A tyrosine stood out on one of the target's helices, offering a broad aromatic face and a hydroxyl group beside an exposed beta strand. The target was a bacterial protein containing a type IV Mrr restriction endonuclease domain, and the binder was a 79-residue minibinder. All structures and binding outcomes here were computed, with no experimental measurements behind them.

Target sequence, possibly one domain of the full protein: MRSKNRGKRGKEWANYEEVARYVLQQLGKRFGLAEVEGKQKVSGRQSGTEWEIDAKGVREADSSIILVECRRCKRRLNQEALAAVAYQIIDSGAAGGITVSPLPFQKGAVKVAKAGRIEHVQLRPESTREQWIAEIGKVTHIGITETVGVTMHDSFQITVLDGEGNVVERRAD

Starting binder: EYILFLLWRGQSRRNLRRAARAIAEIADDHGADRLAVYTAIKSQAKLDFFADVLRRYGFDVRIKQLGPRFYKLTLIRRQ

The predicted pose of the binder on its target:
């Protein structure tokens, strides 16, 4: 059971994701979000499973959703960690995502984040409120108007990234 | 070296075959010997079928499950 809302203070914030959600809830409209909802489940279109996410943003421009995942890790997140987030975005039909973690991404993770429409908010547990506002303020609009998977039944789409993380092909059938 | 995000609308055997063929074509078009394919597959039977089709296209296929029904397939072109 996660702790109740104590704001940003308390001892180093025992629940990292609660802090991140609180800040996003307070500041979401600065980033084009009409609202930021708390922890909830979103349905997976392909997997048939429910994905538990730490917060859900709703974009002001088109009411699309932005998934927020918090990973309080002592290590830099790798390609596989960000691929999981990217797939959640795709599977749920979200327009994009925000990953909150304390350290910079590894090189492979940066590549996946670019392609997966994932913005990184780098927040350490000991950061002040002002530092979090500054970091979140660096985030621009997340997600784009690209329609992913809006095709007839029994189709597929492939996005191809090269070794530098650039999208070099998109194929649909 | 190359990373592929593979999304589905339906996972019939026909669609799995068509996607596998597309992956093989992409590998050829880009001269890729190694691909990491990230995708969701609904069942073990469909995953095994998909991997088998990819192997018929000349790939060694290594599978790692990263979450519920979410997989990384590492494809390495047999020389």
């Amino acid at each position: 059971m996660r702790s109740k809302n104590r704001g940003k203070r308390g001892k180093e914030w025992a629940n990292y994701e609660e802090v991140a959600r609180y800040v996003l809830q307070q500041l979401g409209k600065r980033f084009g979000l009409a609202e930021v909802e708390g922890k909830q489940k979103v349905s997976g279109r392909q997997s048939g499973t429910e994905w538990e996410i730490d917060a859900k943003g709703v974009r002001e421009a088109d009411s699309s959703i932005i998934l927020v995942e918090c990973r309080r890790c002592k290590r830099r997140l790798n390609q596989e960690a960000l691929a999981a987030v990217a797939y959640q975005i795709i599977d749920s039909g979200a327009a994009g995502g925000i990953t909150v973690s304390p350290l910079p991404f590894q090189k492979g993770a940066v590549k996946v984040a670019k392609a997966g429409r994932i913005e990184h908010v780098q927040l350490r547990p000991e950061s002040t409120r002002e530092q979090w506002i500054a970091e979140i303020g660096k985030v621009t609009h997340i997600g784009i108007t690209e329609t992913v998977g809006v095709t007839m039944h029994d189709s597929f789409q492939i996005t191809v990234l090269d070794g530098e993380g650039n999208v070099v092909e998109r194929r649909a059938d | 070296e190359y990373i592929l995000f593979l999304l589905w609308r339906g996972q019939s055997r026909r669609n799995l075959r068509r996607a596998a063929r597309a992956i093989a074509e992409i590998a050829d078009d880009h001269g890729a010997d190694r691909l990491a394919v990230y995708t969701a597959i609904k069942s073990q039977a469909k995953l095994d079928f998909f991997a088998d089709v990819l192997r018929r296209y000349g790939f060694d296929v290594r599978i790692k499950q990263l979450g519920p029904r979410f997989y990384k397939l590492t494809l390495i072109r047999r020389q």

That tyrosine was Tyr87. The binder's first strand paired with the target's strand from Ser155 to Leu161, and its first helix lay over the target's Phe156, Ile158 and Val160. Its other strands faced the target helix carrying Gln79, Glu80 and Tyr87. A script chose the replacements, and each candidate was compared with the baseline, the best design up to that point.

## Glu1Lys and Leu6Gln

Put simply, Glu1Lys with Leu6Gln left predicted binding about the same. At the binder's tip, Lys1 made a backbone hydrogen bond to the target's Gly163, which Glu1 had only grazed. On the first strand, Leu6 had rested against the target's Phe156 and Ile158, while polar Gln6 kept only Ile158. The binder also gained a hydrogen bond to Asp154 and lost those to Gln79 and Tyr87. Gains and losses may have cancelled, and the baseline stayed.

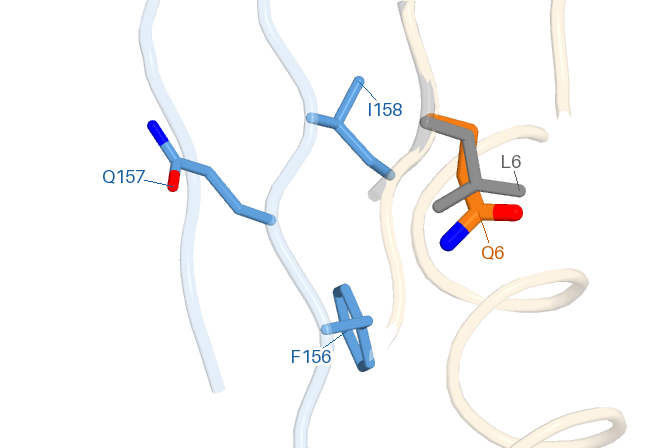
Leu6Gln near the target's Phe156, Gln157 and Ile158 (blue), with the old binder laid onto the new pose, the old side chain gray and the new one orange. Throughout, dashed lines are the polar contacts of just the one model drawn; a bond that most other predictions lack is treated as absent in the text.

## Leu7Gln and Asn15Ile

With Leu7Gln and Asn15Ile, binding held steady, per the model. Gln7 kept the first strand's backbone pairing with the target's Gln157 but gave up leucine's contact with Ile90. In the first helix, Ile15 could not repeat asparagine's hydrogen bond to the target's Ser155 backbone, but it reached Phe156. One hydrophobic contact had perhaps paid for another. Neither replacement was kept.

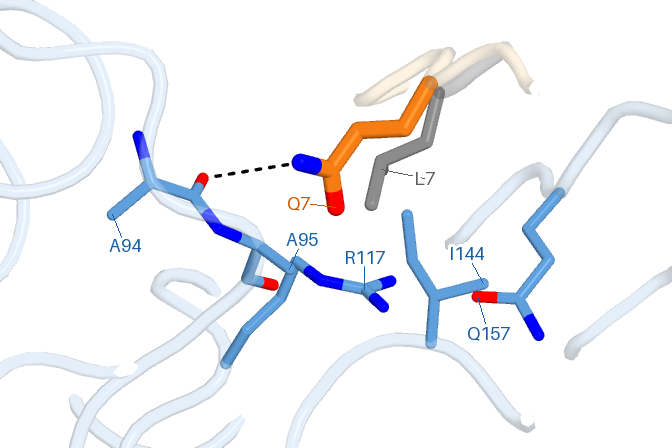
Leu7Gln near the target's Ala94, Ala95, Ile144 and Gln157, with the old binder laid onto the new pose.

## Phe5Leu and Leu6Asp

The candidate carrying Phe5Leu and Leu6Asp was flagged for lower predicted affinity and dropped. It had no reliable pose, leaving only the old contacts as a guide. The binder's Phe5 had nestled against the target's Ala86, Ile90 and Leu161, and Leu6 against Phe156 and Ile158. Shrinking the first could have left a gap, while charging the second could have been costly in oily surroundings, even though neutral glutamine had been tolerated there.

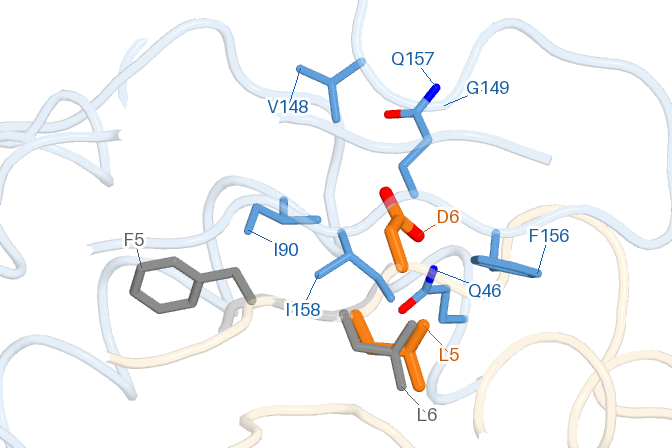
Phe5Leu and Leu6Asp laid onto the earlier design's pose, near the target's Ile90, Phe156 and Ile158.

## Glu1Asp and Asp29Glu

Glu1Asp and Asp29Glu together were expected to make the binder stick much as before. Asp1 still only skimmed the target's Asp162 and Gly163. On the first helix, Glu29 inherited both the salt bridge to the target's Arg171 and the unfavorable closeness of Glu169. Both replacements preserved charge, which probably explained the small effect. The starting design remained the baseline.

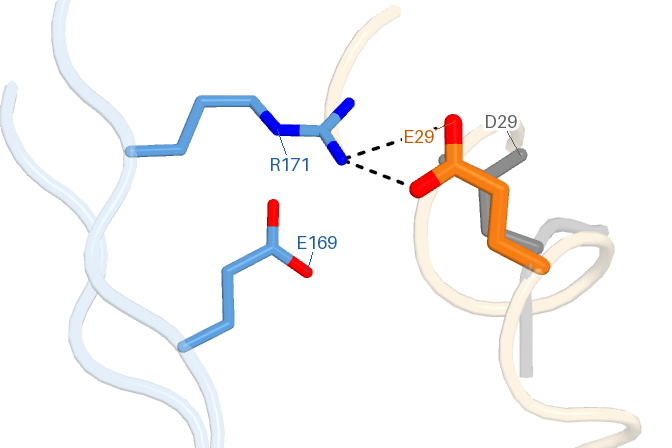
Asp29Glu beside the target's Glu169 and Arg171.

## Ala40Thr

Ala40Thr was tried alone, and binding rose, per the model. On the binder's second strand, Ala40 had already touched the target's Tyr87 and hydrogen-bonded to it through the backbone. Thr40 kept those contacts, added a side-chain hydrogen bond to Tyr87 and reached the target's Trp51. Threonine sits comfortably in strands, and its methyl and hydroxyl groups seemed well matched to this aromatic but partly polar patch. This candidate became the baseline.

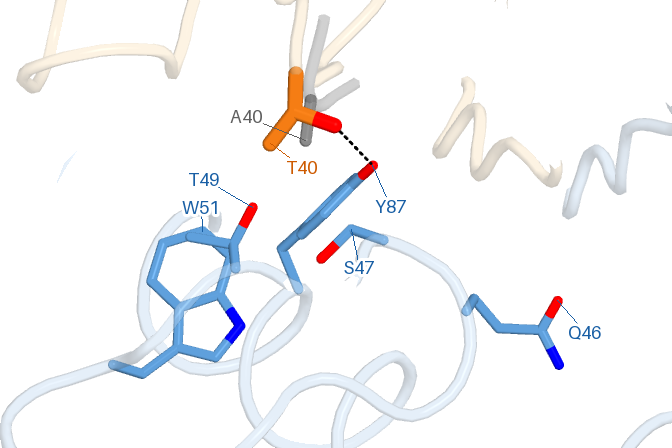
Ala40Thr with the target's Ser47, Thr49, Trp51 and Tyr87.

## Tyr2Trp and Tyr38Gln

Predicted affinity went down for Tyr2Trp with Tyr38Gln, and the pair was discarded. No trustworthy pose emerged. In the baseline, Tyr2 on the first strand had leaned on the target's Asp162. Tyr38 on the second had hydrogen-bonded to Gln79 while lying against Gln79, Glu80 and Ala83. Tryptophan may have fitted poorly, or glutamine may have covered too little of the target helix, but the effects could not be separated.

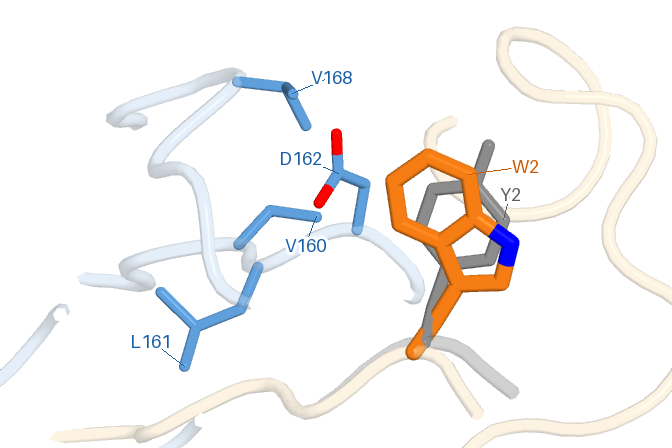
Tyr2Trp laid onto the earlier design's pose, near the target's Val160, Leu161, Asp162 and Val168.

## Ile26Tyr

In short, Ile26Tyr was predicted to make the binder stick far less tightly. From the first helix, Ile26 had fitted against the target's Ile158, Val160 and Arg171. The candidate could not be placed with confidence, so the cause remained an inference: a long, rigid ring with a polar tip probably did not fit a space suited to a compact hydrophobic side chain. Isoleucine stayed.

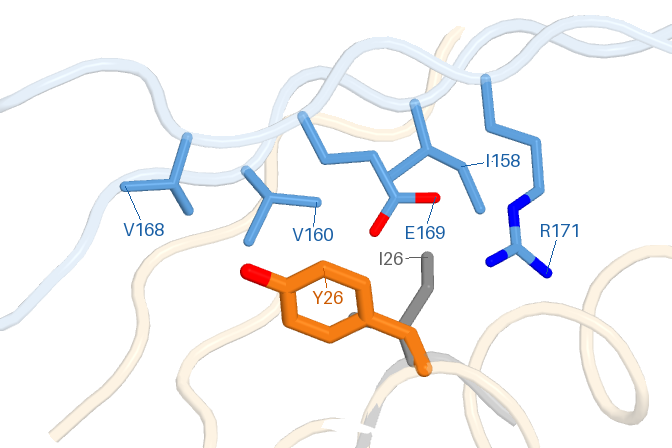
Ile26Tyr laid onto the earlier design's pose, near the target's Ile158, Val160 and Arg171.

## Glu25Lys

With Glu25Lys, modelled binding barely moved. The charge reversal on the first helix removed a salt bridge to the target's Arg171, and the binder's Asp29 lost its own bridge too. However, Asp29 was no longer close to the like-charged Glu169, and the binder's Arg18 gained contact with Phe156 and Asp173. Those shifts may have compensated, or the bridges may have been worth little, as is common at exposed edges. The baseline was unchanged.

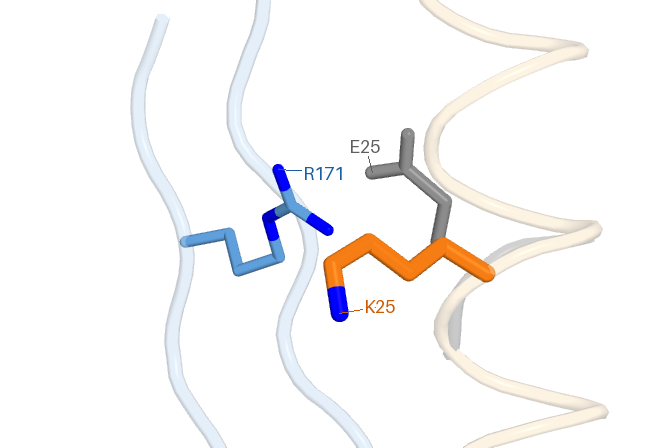
Glu25Lys beside the target's Arg171.

## Trp8Leu and Ser43Thr

Trp8Leu with Ser43Thr came back with higher predicted affinity. At the end of the first strand, Trp8 had rested on the target's Phe156, whereas Leu8 only brushed it, along with Gln46, Ser47 and Ser155. Binder loop position 43 made no lasting target contact in either form, and Ser12 lost a backbone hydrogen bond to the target's Asp154. The contacts did not explain the gain, and neither replacement could claim it alone. Both joined Thr40 in the baseline.

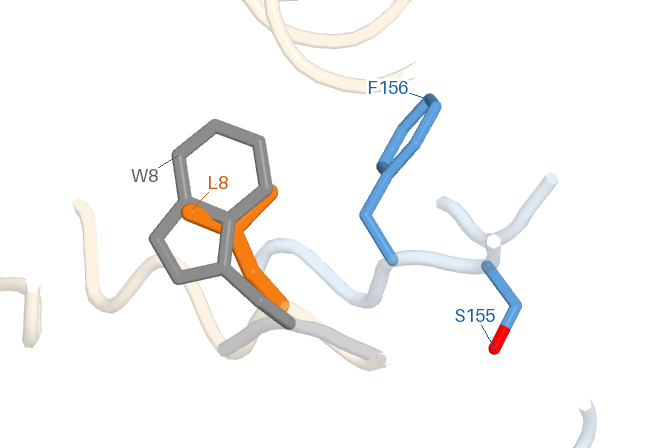
Trp8Leu beside the target's Ser155 and Phe156.

## Leu7Gln and His30Tyr

Leu7Gln, this time with His30Tyr, was expected to loosen the binder's grip. In this baseline, Leu7 touched the target's Gln46, Tyr87, Ile90 and Asp91. Gln7 lost Gln46 and Asp91, though it kept the strand pairing and added a hydrogen bond to the Ile90 backbone. On the first helix, Tyr30 reproduced histidine's contact with the target's Val168 and hydrogen bond to Glu169. Gln7 had been tolerated earlier with a different partner and baseline, so the cause was uncertain. Neither replacement was kept.

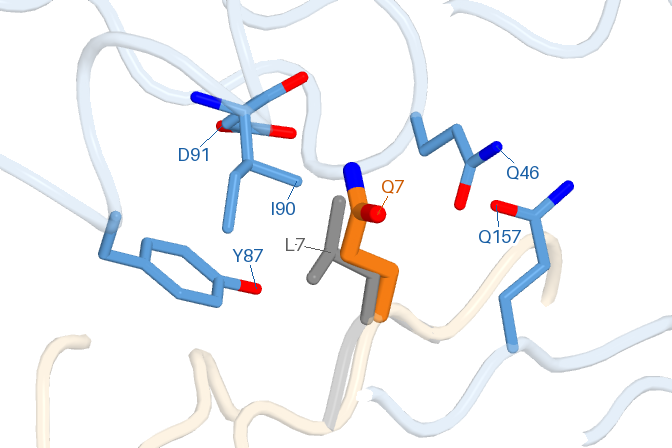
Leu7Gln among the target's Gln46, Tyr87, Ile90, Asp91 and Gln157.

## Arg9Asn and Ser12Thr

Arg9Asn and Ser12Thr were tried together, and binding stayed level, per the model. In the loop after the first strand, Arg9 had reached the target's Arg45 backbone, Thr151 and Asp154. The shorter Asn9 lost these but hydrogen-bonded to the Met152 backbone and kept the pairing with Ser155. Thr12 hydrogen-bonded to Asp154, which serine had hardly touched. This loop apparently accepted more than one polar arrangement, and the baseline stood.

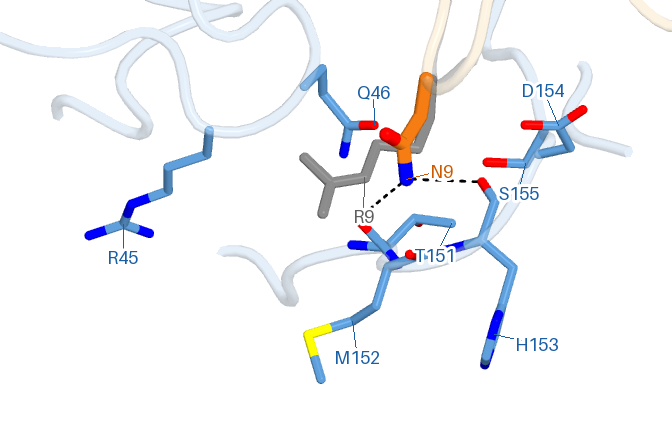
Arg9Asn near the target's Arg45, Thr151, Met152, Asp154 and Ser155.

## Glu25Tyr and Phe70Ala

Glu25Tyr with Phe70Ala registered a drop in predicted affinity and was set aside. Tyr25 lost the salt bridge to the target's Arg171. On the fourth strand, Phe70 had lain against the target's Trp51, Ala84 and Tyr87, and alanine was too short to hold any of them. The binder's Ile3 and Phe5 also lost contacts. Since Lys25 had shed the same bridge at little cost, the missing phenyl ring was the likelier cause, though it was not tested alone.

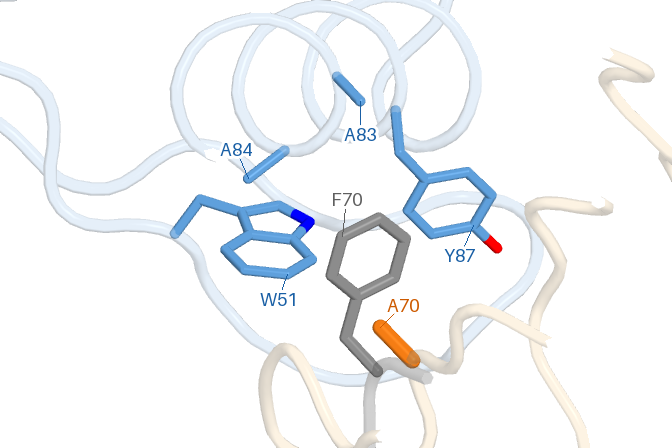
Phe70Ala facing the target's Trp51, Ala83, Ala84 and Tyr87.

## Glu25Phe and Leu66Phe

Put simply, Glu25Phe and Leu66Phe made for a weaker predicted binder. Phe25 could not form a salt bridge with the target's Arg171, and Phe66 on the third strand merely touched Glu80, as leucine had. Nearby, the binder's Thr40 lost its Ser47 contact and backbone hydrogen bond to Tyr87, and Phe70 lost Trp51. Extra bulk may have disturbed that cluster, although an aromatic at position 25 could also have contributed. The baseline stayed.

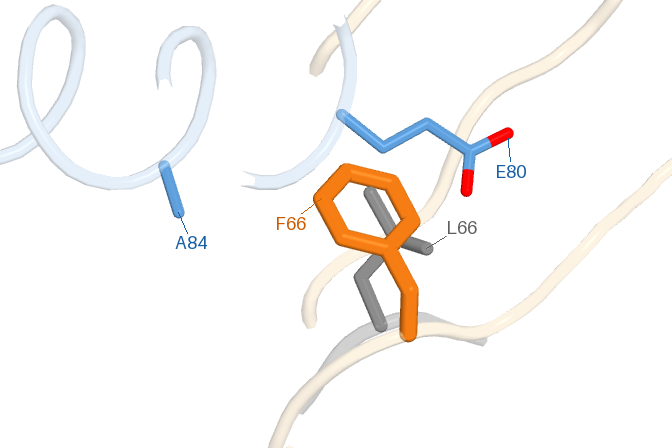
Leu66Phe beside the target's Glu80 and Ala84.

## Leu4Thr and Tyr38Ser

With Leu4Thr and Tyr38Ser, binding fell sharply, per the model, and no dependable pose was found. The binder's Leu4 had covered the target's Ile158 and Val160, while Tyr38 had spanned Gln79, Glu80 and Ala83. Smaller polar side chains probably left both the target's strand and its helix poorly covered. Their separate costs were unknown, and neither was carried forward.

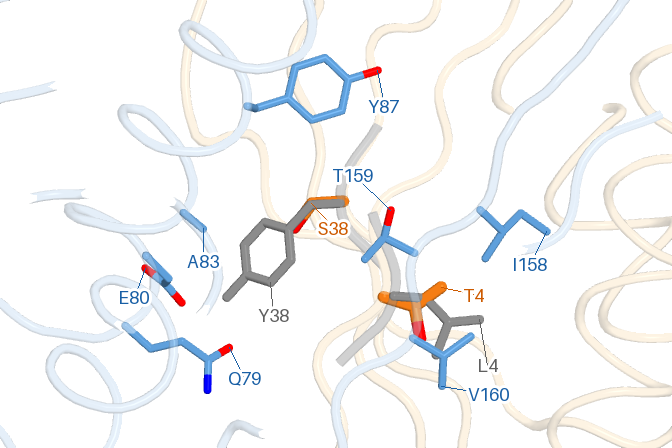
Tyr38Ser and Leu4Thr laid onto the earlier design's pose, near the target's Gln79, Glu80, Ala83, Ile158 and Val160.

## Glu1Leu

Glu1Leu was flagged for reduced predicted affinity and was not kept. Both side chains only grazed the target around Gln79, Asp162 and Gly163. Elsewhere, the binder's Ile3 lost contact with Leu161, Arg9 with the Arg45 backbone, and Phe70 with Trp51. Local contacts offered little explanation. Lysine and aspartate had both been tolerated in paired replacements, suggesting that this tip preferred a polar residue, whatever its charge.

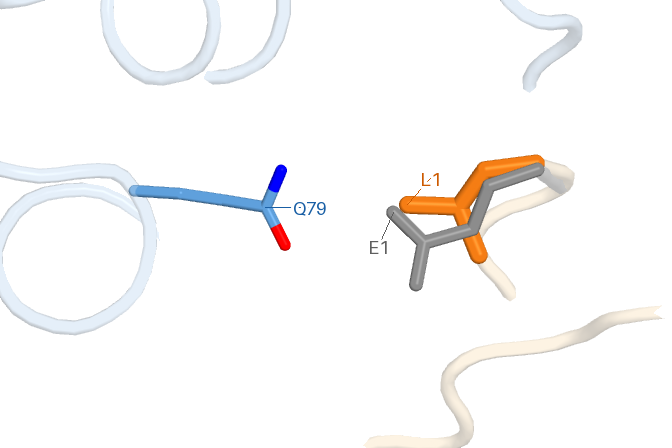
Glu1Leu beside the target's Gln79.

## Tyr2Arg

Tyr2Arg was predicted to make the binder hold on far less tightly. The binder's Tyr2 had lain against the target's Asp162, so arginine might have seemed a natural partner, yet the candidate had no credible pose. The earlier tryptophan candidate had also lost ground, albeit with a second replacement. Tyrosine's particular shape may have helped seat the first strand, and it stayed.

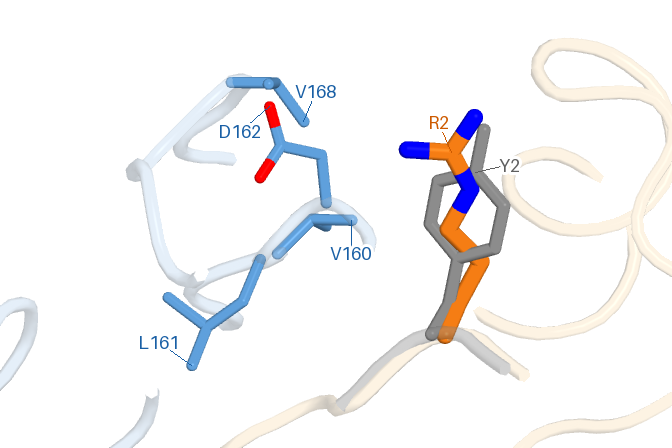
Tyr2Arg laid onto the earlier design's pose, near the target's Val160, Leu161, Asp162 and Val168.

## Ser12Asp and Val53Ala

Ser12Asp and Val53Ala were tried together, and modelled binding rose sharply. Neither Asp12 in the loop nor Ala53 in the second helix made steady contact with the target. Elsewhere, the binder's Glu1 gained a hydrogen bond to the target's Gln79, and Arg9 traded its bond to the Arg45 backbone for bonds to Gln46 and the Met152 backbone. Asn15 lost contact with Asp154. The benefit may have come indirectly, through loop shape or helix stability, but it could not be assigned to either replacement. Both entered the baseline.

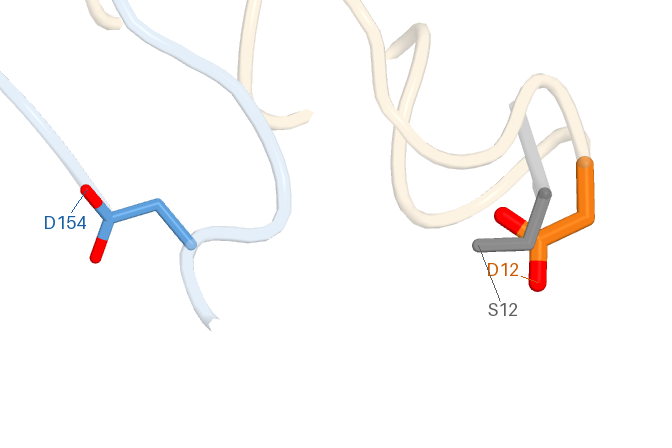
Ser12Asp near the target's Asp154.

## What the predictions favored

The best design carried Trp8Leu, Ser12Asp, Ala40Thr, Ser43Thr and Val53Ala. It had a confidently modelled interface and far better predicted binding than the start.

Final binder: EYILFLLLRGQDRRNLRRAARAIAEIADDHGADRLAVYTTIKTQAKLDFFADALRRYGFDVRIKQLGPRFYKLTLIRRQ

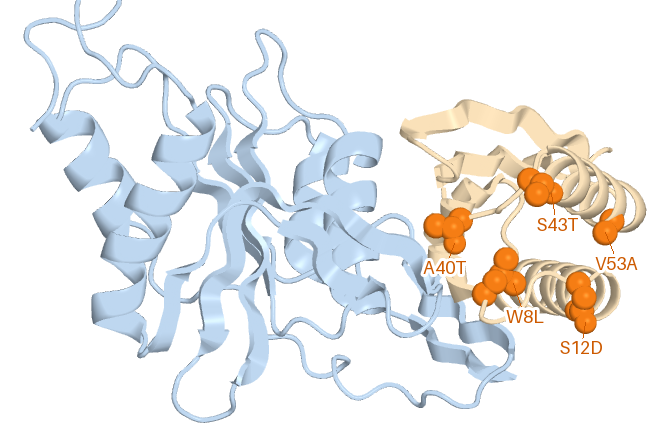
The whole final complex, with the target pale blue, the binder pale orange and side chains that differ from the start shown as orange spheres.

The predictions favored a binder strand paired with the target's Ser155 to Leu161, with hydrophobic side chains on both faces. The binder's Leu4, Leu6 and compact Ile26 covered the target's Phe156, Ile158 and Val160, while Phe5 and Leu7 met Tyr87 and Ile90. Around the target's Trp51 and Tyr87, small, polar Thr40 gave the only gain traced to a single replacement, and aromatic Phe70 appeared useful. Tyrosine was preferred at binder position 2 and, on evidence from paired replacements, at 38.

At the edges, the models favored a polar residue at binder position 1 and tolerated different polar residues at 9 and 12. The binder's Lys64 and Lys72 paired with the target's Glu80 but were never varied, while the salt bridges to Arg171 seemed dispensable.

The clearest things to avoid were a bulky ring at binder position 26, arginine at 2 and leucine at 1. Less certainly, the predictions argued against shrinking positions 4, 5, 38 or 70, putting a charge at 6, or adding aromatics at 25 or 66.